Mutational analysis of a nanobody designed against a VapC family toxin

The target was a type II toxin-antitoxin system VapC family toxin from the Terrabacteria group, with the sequence: MKLLLDTHSLIWFLSGDLRLSFPARQLIEDTNNERFVSIASLWEIAIKVSIGKLQLHRPFEELFSTNSSLTVLSC

The starting nanobody, numbered sequentially like the target, was: QVQLQESGGGLVQPGGSLRLSCAASGSTSGLSMWGWYRQAPGKQRELVAAIAGTSMTGYADSVKGRFTISRDNAKNTVYLQMNSLKPEDTAVYYCTAFDGTTLTLYWGQGTQVTVSS

Predicted complex (target, then binder):
């Protein structure tokens, strides 16, 4: 399945925020699914984390070293 | 600590080309995302191009098809090839890099690009 993740869903996934529903979290974690995220969303997260406006539940690097797959779309 | 050094800016005629370089030095092993921002006078800073990992790239619509970001991991250097330049591309261009381990965002000092007839 191809999943388009908006910025809020990605933030909630990375921060462990329960506003992301359990079924949605399971879809994102399923390594058979292809995930699409805009590079602008990744950069917004990086900025917010760097200035302390966003706290991550997991290390950011796990996005690139886990069973999760991220594909970046041009905006 | 990471230091970013931009080079390659300057004055160019419309339709011309420039290649910007951004060399990273210091503790660079955690850098996982690189980007170029630009800021024209009186405008907000905007993301122009970015690369995540080795090959996942994205571009602003205003530059798609004209600009290409690339990365040379052996040199810890990111490039922005800018073709078919327009006066609207005139801005200070900033290199930025994100260390996903330390959660630190680094910025270069900026390089001026001026496209003028």
């Amino acid at each position: 399945m191809k999943l388009l993740l908006d910025t809020h869903s990605l933030i909630w996934f990375l921060s462990g925020d329960l506003r992301l529903s359990f079924p949605a979290r399971q879809l994102i974690e399923d390594t058979n699914n292809e995930r699409f995220v805009s590079i602008a969303s990744l950069w917004e997260i990086a900025i917010k984390v760097s200035i302390g406006k966003l706290q991550l539940h997991r290390p950011f690097e796990e996005l690139f070293s886990t069973n999760s797959s991220l594909t970046v779309l041009s905006c | 600590q990471v230091q970013l050094q931009e080079s390659g800016g300057g004055l160019v005629q419309p339709g011309g080309s420039l290649r910007l370089s951004c060399a990273a030095s210091g503790s660079t092993s955690g850098l996982s995302m690189w980007g170029w921002y630009r800021q024209a006078p009186g405008k907000q800073r905007e993301l122009v191009a970015a690369i995540a990992g080795t090959s996942m790239t994205g571009y602003a619509d205003s530059v798609k098809g004209r600009f290409t970001i690339s990365r040379d991991n052996a040199k810890n250097t990111v490039y922005l090839q800018m073709n078919s330049l327009k006066p609207e591309d005139t801005a200070v261009y900033y290199c930025t890099a994100f260390d996903g381990t330390t959660l630190t965002l680094y910025w270069g000092q900026g390089t001026q690009v001026t496209v003028s007839s």

All structures and outcomes described here were predicted by a model, and none was measured experimentally.

The first design introduced F98→L into CDR3 of the starting nanobody, which served as the baseline. F98 lay against target A46 and F60. The variant's predicted affinity decreased sharply, and no reliable binding pose emerged. Leucine is also hydrophobic, so the loss suggested a need for the ring's size or flat shape.

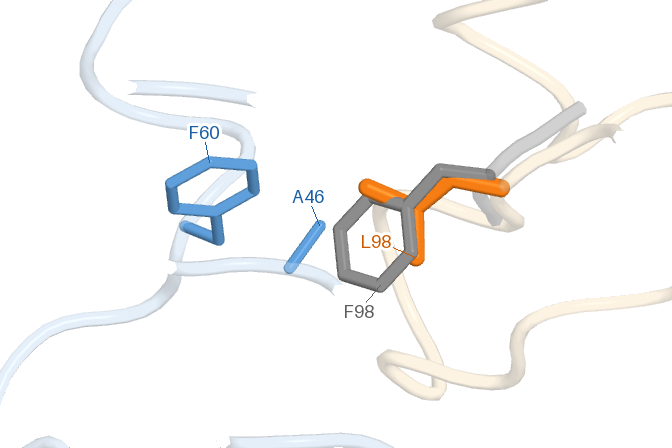
F98→L, with the old side chain in gray, the new one in orange and target A46 and F60 in blue. In every panel, a dashed line is a polar contact in that particular model; the text follows the consensus of the predictions, so the two can differ.

L105→H replaced a CDR3 leucine that rested on target W43 and I47. Following this mutation, the target was expected to be bound far worse than by the baseline. The complex could not be modelled with confidence, perhaps because a polar imidazole suited these nonpolar neighbours poorly.

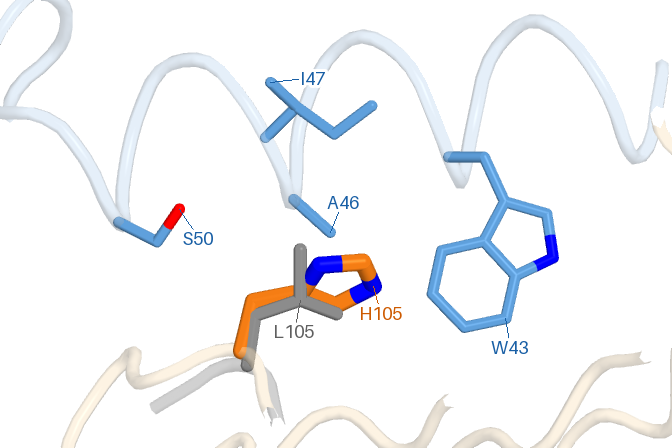
L105→H beside target W43, A46, I47 and S50.

In CDR2, T57→V altered a residue that only grazed target V72 and S74. Per the model, it probably left recognition intact, and the baseline was kept. V57 brushed target I39, while binder M56 lost contact with target V72 and binder T101 lost its backbone hydrogen bond to target E61. Position 57 seemed too peripheral for its hydroxyl to matter.

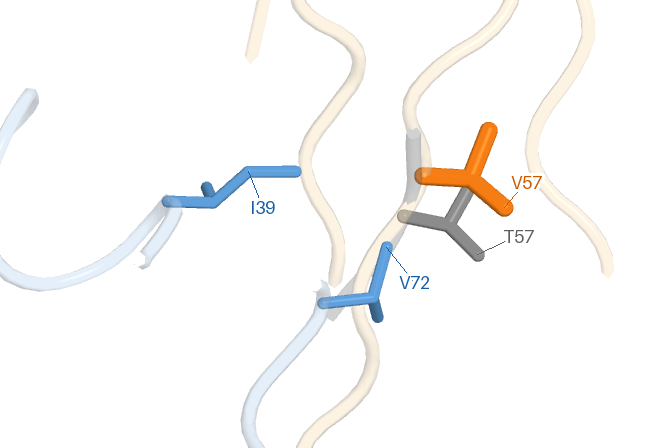
T57→V with target I39 and V72.

F98→V exchanged the ring lying on target A46 and F60 for a small, branched side chain. The variant's computed affinity fell steeply. Its placement was uncertain, but valine, like leucine, presumably could not cover the surface that phenylalanine did.

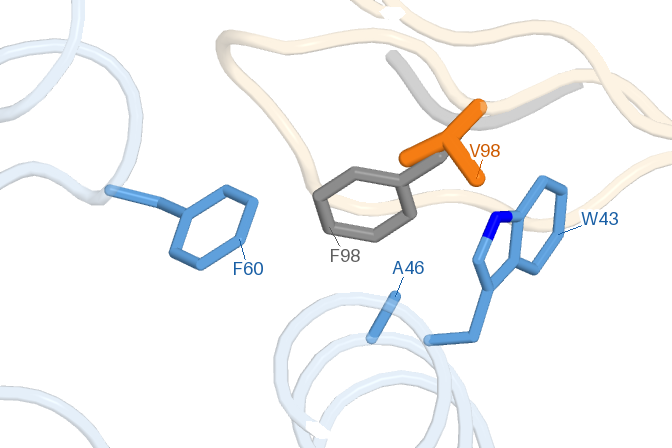
F98→V with target W43, A46 and F60.

L105→G removed the side chain that met target W43 and I47. Binding was predicted to be much weaker than for the baseline. No dependable pose was found, and glycine had probably both given up hydrophobic contact and loosened the loop.

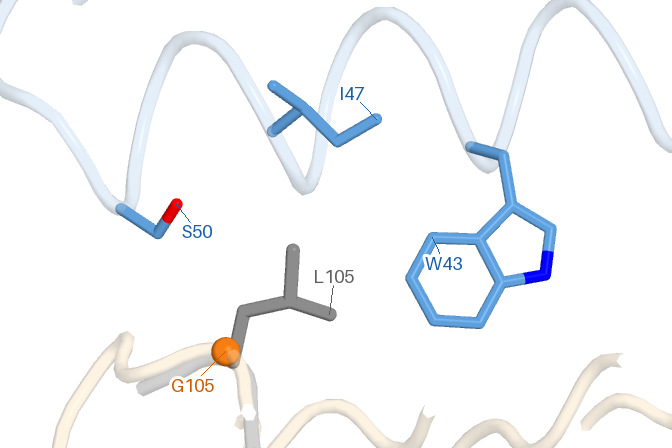
L105→G near target W43, I47 and S50.

Y59→L changed a CDR2 tyrosine in marginal contact with target S74 and C75. According to the model, recognition was probably preserved, and the mutation was not carried forward. L59 skimmed target V72 and S74. Binder S32 gained contact with target E61, and binder D61 formed a hydrogen bond to target S74, while the M56 and T101 interactions lost with T57→V disappeared again. These small changes may have cancelled out.

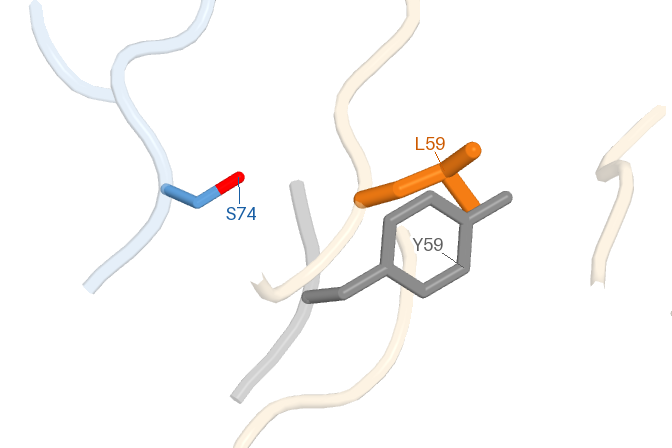
Y59→L next to target S74.

T96→V substituted a methyl group for the hydroxyl of a CDR3 threonine that abutted target W43. The variant's predicted affinity was maintained, leaving the baseline unchanged. V96 met the same tryptophan, which suggested that compact shape counted for more here than the hydroxyl.

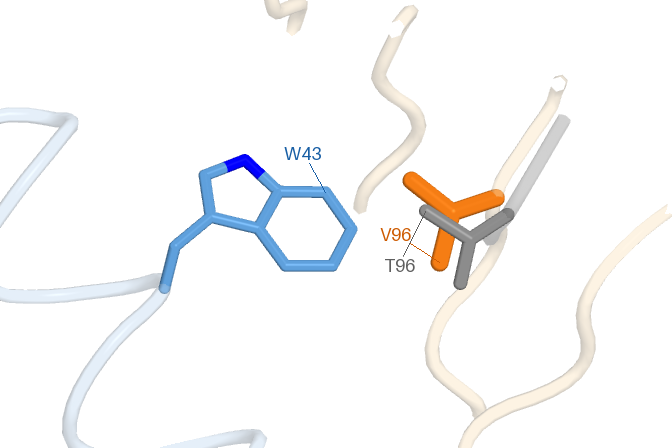
T96→V against target W43.

G100→K placed a long, positively charged side chain where a CDR3 glycine lightly touched target F60 and E61. The target was then expected to be bound far less well than by the baseline. Despite the nearby glutamate, no convincing complex formed. The loop may have depended on glycine's small size or backbone freedom.

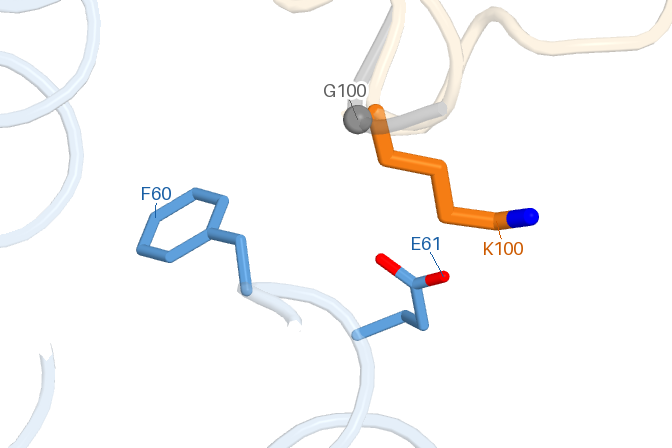
G100→K with target F60 and E61.

L103→I moved the branch point of a CDR3 side chain that leaned on target V49. Per the model, this probably impaired recognition severely. With no trustworthy pose, the contacts could not explain so large an effect, although branching next to the backbone might have disturbed the loop.

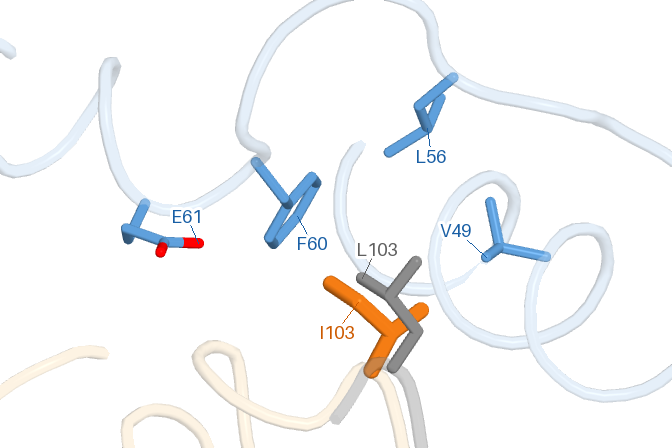
L103→I among target V49, L56, F60 and E61.

L105→P put proline in place of the leucine contacting target W43 and I47. The variant's modelled affinity dropped greatly, and its position on the target was unresolved. Proline restricts the backbone and lacks an amide hydrogen, either of which could have distorted this end of CDR3.

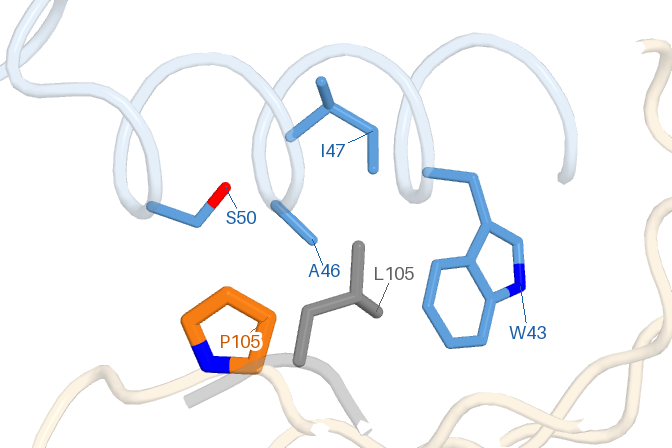
L105→P with target W43, A46, I47 and S50.

G100→N added a modest, neutral side chain at the glycine bordering target F60 and E61. Predicted binding was far poorer than that of the baseline, again without a reliable pose. Since asparagine fared like lysine, the loss of glycine was a likelier cause than charge.

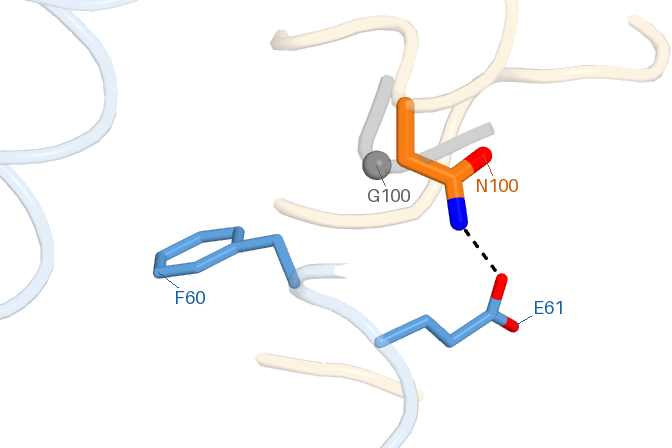
G100→N beside target F60 and E61.

In CDR1, M33→R replaced a methionine nestled against target L42, W43 and F60. The model indicated that recognition was probably badly impaired, and it could not place the nanobody with confidence. Burying a charge among these hydrophobic residues would likely have been costly.

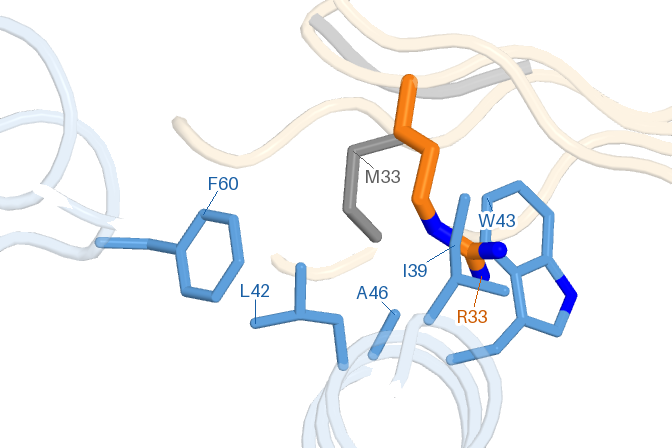
M33→R, laid onto the earlier design's pose, with target I39, L42, W43, A46 and F60.

T96→Y introduced an aromatic ring at the threonine adjoining target W43. The variant's predicted affinity decreased, and no well-defined pose was obtained. Given that valine had been tolerated, tyrosine was probably too bulky for the space beside the tryptophan.

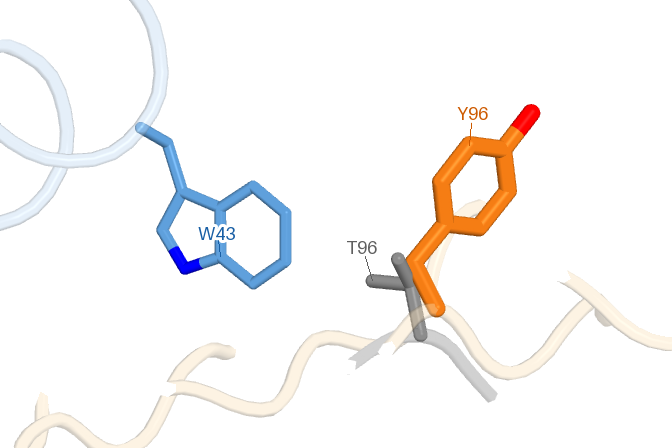
T96→Y next to target W43.

F98→Q offered a polar amide in place of the ring that met target A46 and F60. Following this mutation, the target was expected to be bound much more weakly than by the baseline. The binding mode was uncertain, as with leucine and valine, and together these designs pointed to a need for a large aromatic surface.

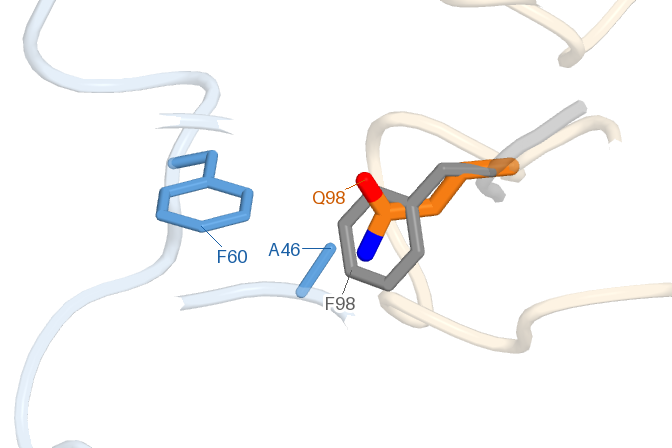
F98→Q with target A46 and F60.

L105→V shortened the side chain lying on target W43 and I47. Per the model, it probably enhanced recognition, and this design became the baseline. V105 kept both contacts and added target A46 and S50, although binder T101 lost its backbone hydrogen bond to target E61. Valine may have seated its nonpolar surface against the target helix better than leucine had.

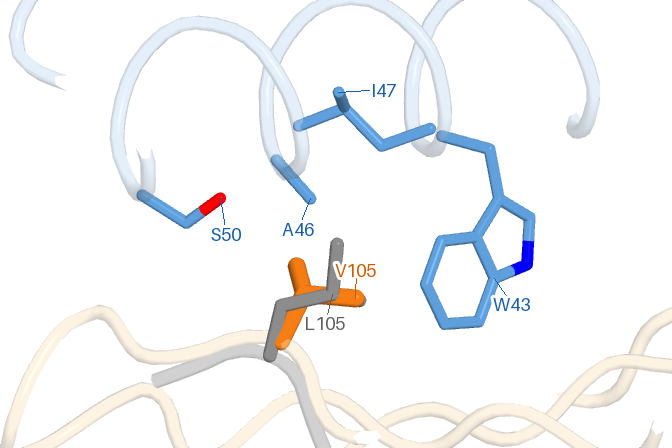
L105→V against target W43, A46, I47 and S50.

On the V105 background, G58→S modified a CDR2 glycine that scarcely reached target I39. The variant's computed affinity decreased, and the mutation was discarded. S58 pressed against I39, and new hydrogen bonds linked the backbones of binder W34 and T57 to target W43 and C75, respectively. However, binder L47 lost contact with target I39, as did binder M56 with target F64. The lost hydrophobic packing may have outweighed the polar gains.

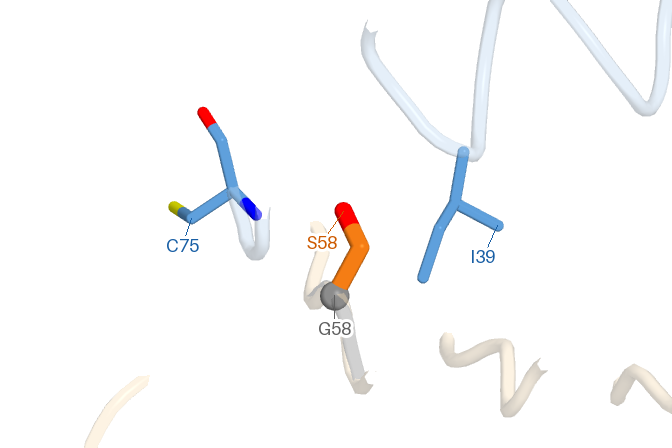
G58→S, with the old binder laid onto the new pose, beside target I39 and C75.

S32→M replaced a CDR1 serine that, in the baseline, touched and hydrogen-bonded to target E61. The target was predicted to be bound about as well as before, so serine was retained. M32 lay across target F60, E61 and F64, and the backbone of binder V105 gained a hydrogen bond to target S50. These additions plausibly offset the loss of the serine's hydrogen bond.

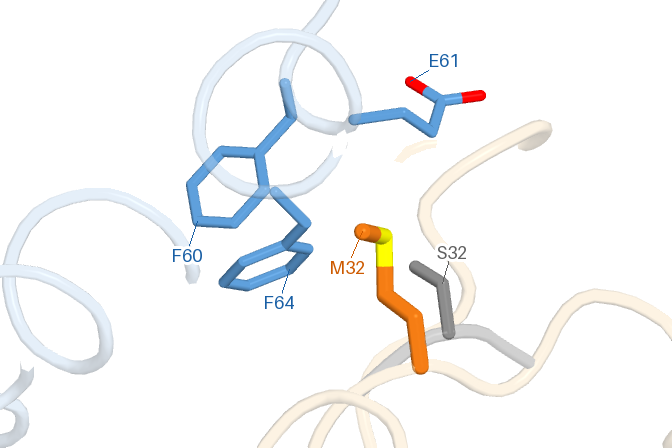
S32→M with target F60, E61 and F64.

V105→F enlarged the residue facing target W43, A46, I47 and S50. According to the model, it probably improved recognition, and the design was adopted as the baseline. F105 touched the same residues, possibly covering them more fully with its ring. Elsewhere, binder Y37 gained a hydrogen bond to target W43, and binder A50 and A52 gained contacts with target W43 and I39, respectively. Binder L47 parted from target I39 and A40, and binder F98 from target W43, so a wider resettling of the interface may also have contributed.

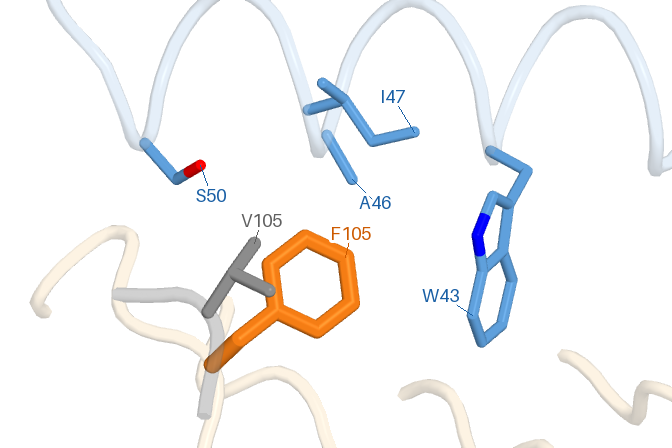
V105→F against target W43, A46, I47 and S50.

F105→M exchanged the ring on target W43, A46, I47 and S50 for a flexible thioether chain. The variant's predicted affinity fell far below that of the baseline. M105 kept the other contacts but lost S50, and binder M56 lost target L42. These modest changes did not fully explain the drop, though a slender, mobile chain may have fitted the helix less snugly.

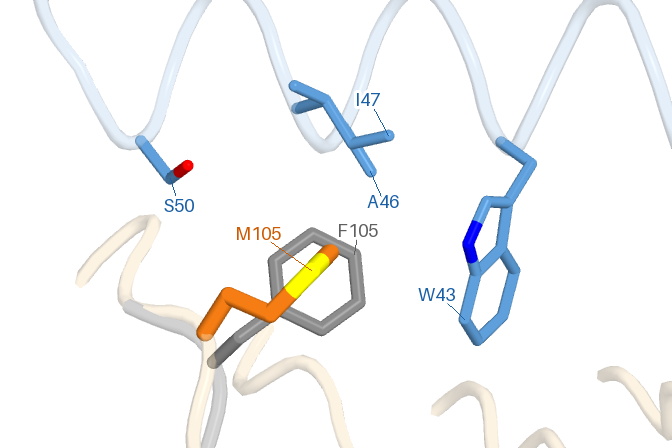
F105→M with target W43, A46, I47 and S50.

The best design overall differed from the start only by L105→F, reached by way of valine. It was predicted to bind far better than the starting nanobody, with moderate confidence in the modelled interface. Its sequence was: QVQLQESGGGLVQPGGSLRLSCAASGSTSGLSMWGWYRQAPGKQRELVAAIAGTSMTGYADSVKGRFTISRDNAKNTVYLQMNSLKPEDTAVYYCTAFDGTTLTFYWGQGTQVTVSS

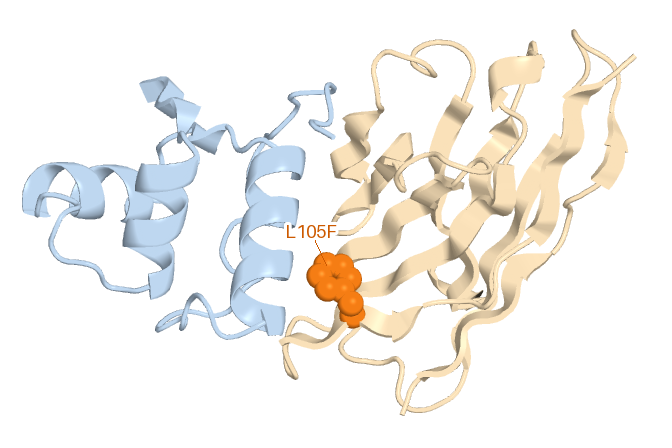
The whole final complex, with the target in pale blue, the binder in pale orange and the L105→F side chain as orange spheres.

Taken together, the predictions favored a binder that covered the target's hydrophobic helical face, from I39 to S50 and centred on W43, along with the loop residues F60 and F64. On the binder, position 105 did best with phenylalanine. Valine also improved on leucine, whereas histidine, glycine and proline were far worse than leucine, and methionine far worse than phenylalanine. The predictions further favored keeping the aromatic F98, the uncharged M33, leucine rather than isoleucine at 103, glycine at 100 and a compact threonine or valine at 96. Binder Y37, L47, A50, A52 and M56 also lined the modelled interface but were not varied.

Binder positions 32, 57 and 59 each tolerated the one substitution tried, without benefit, while position 58 did better as glycine than as serine. The changes to avoid, by these predictions, were polar or charged groups in the hydrophobic centre, bulk at 96, likely disturbances of the CDR3 backbone, and hydrogen bonds gained at the expense of nonpolar packing.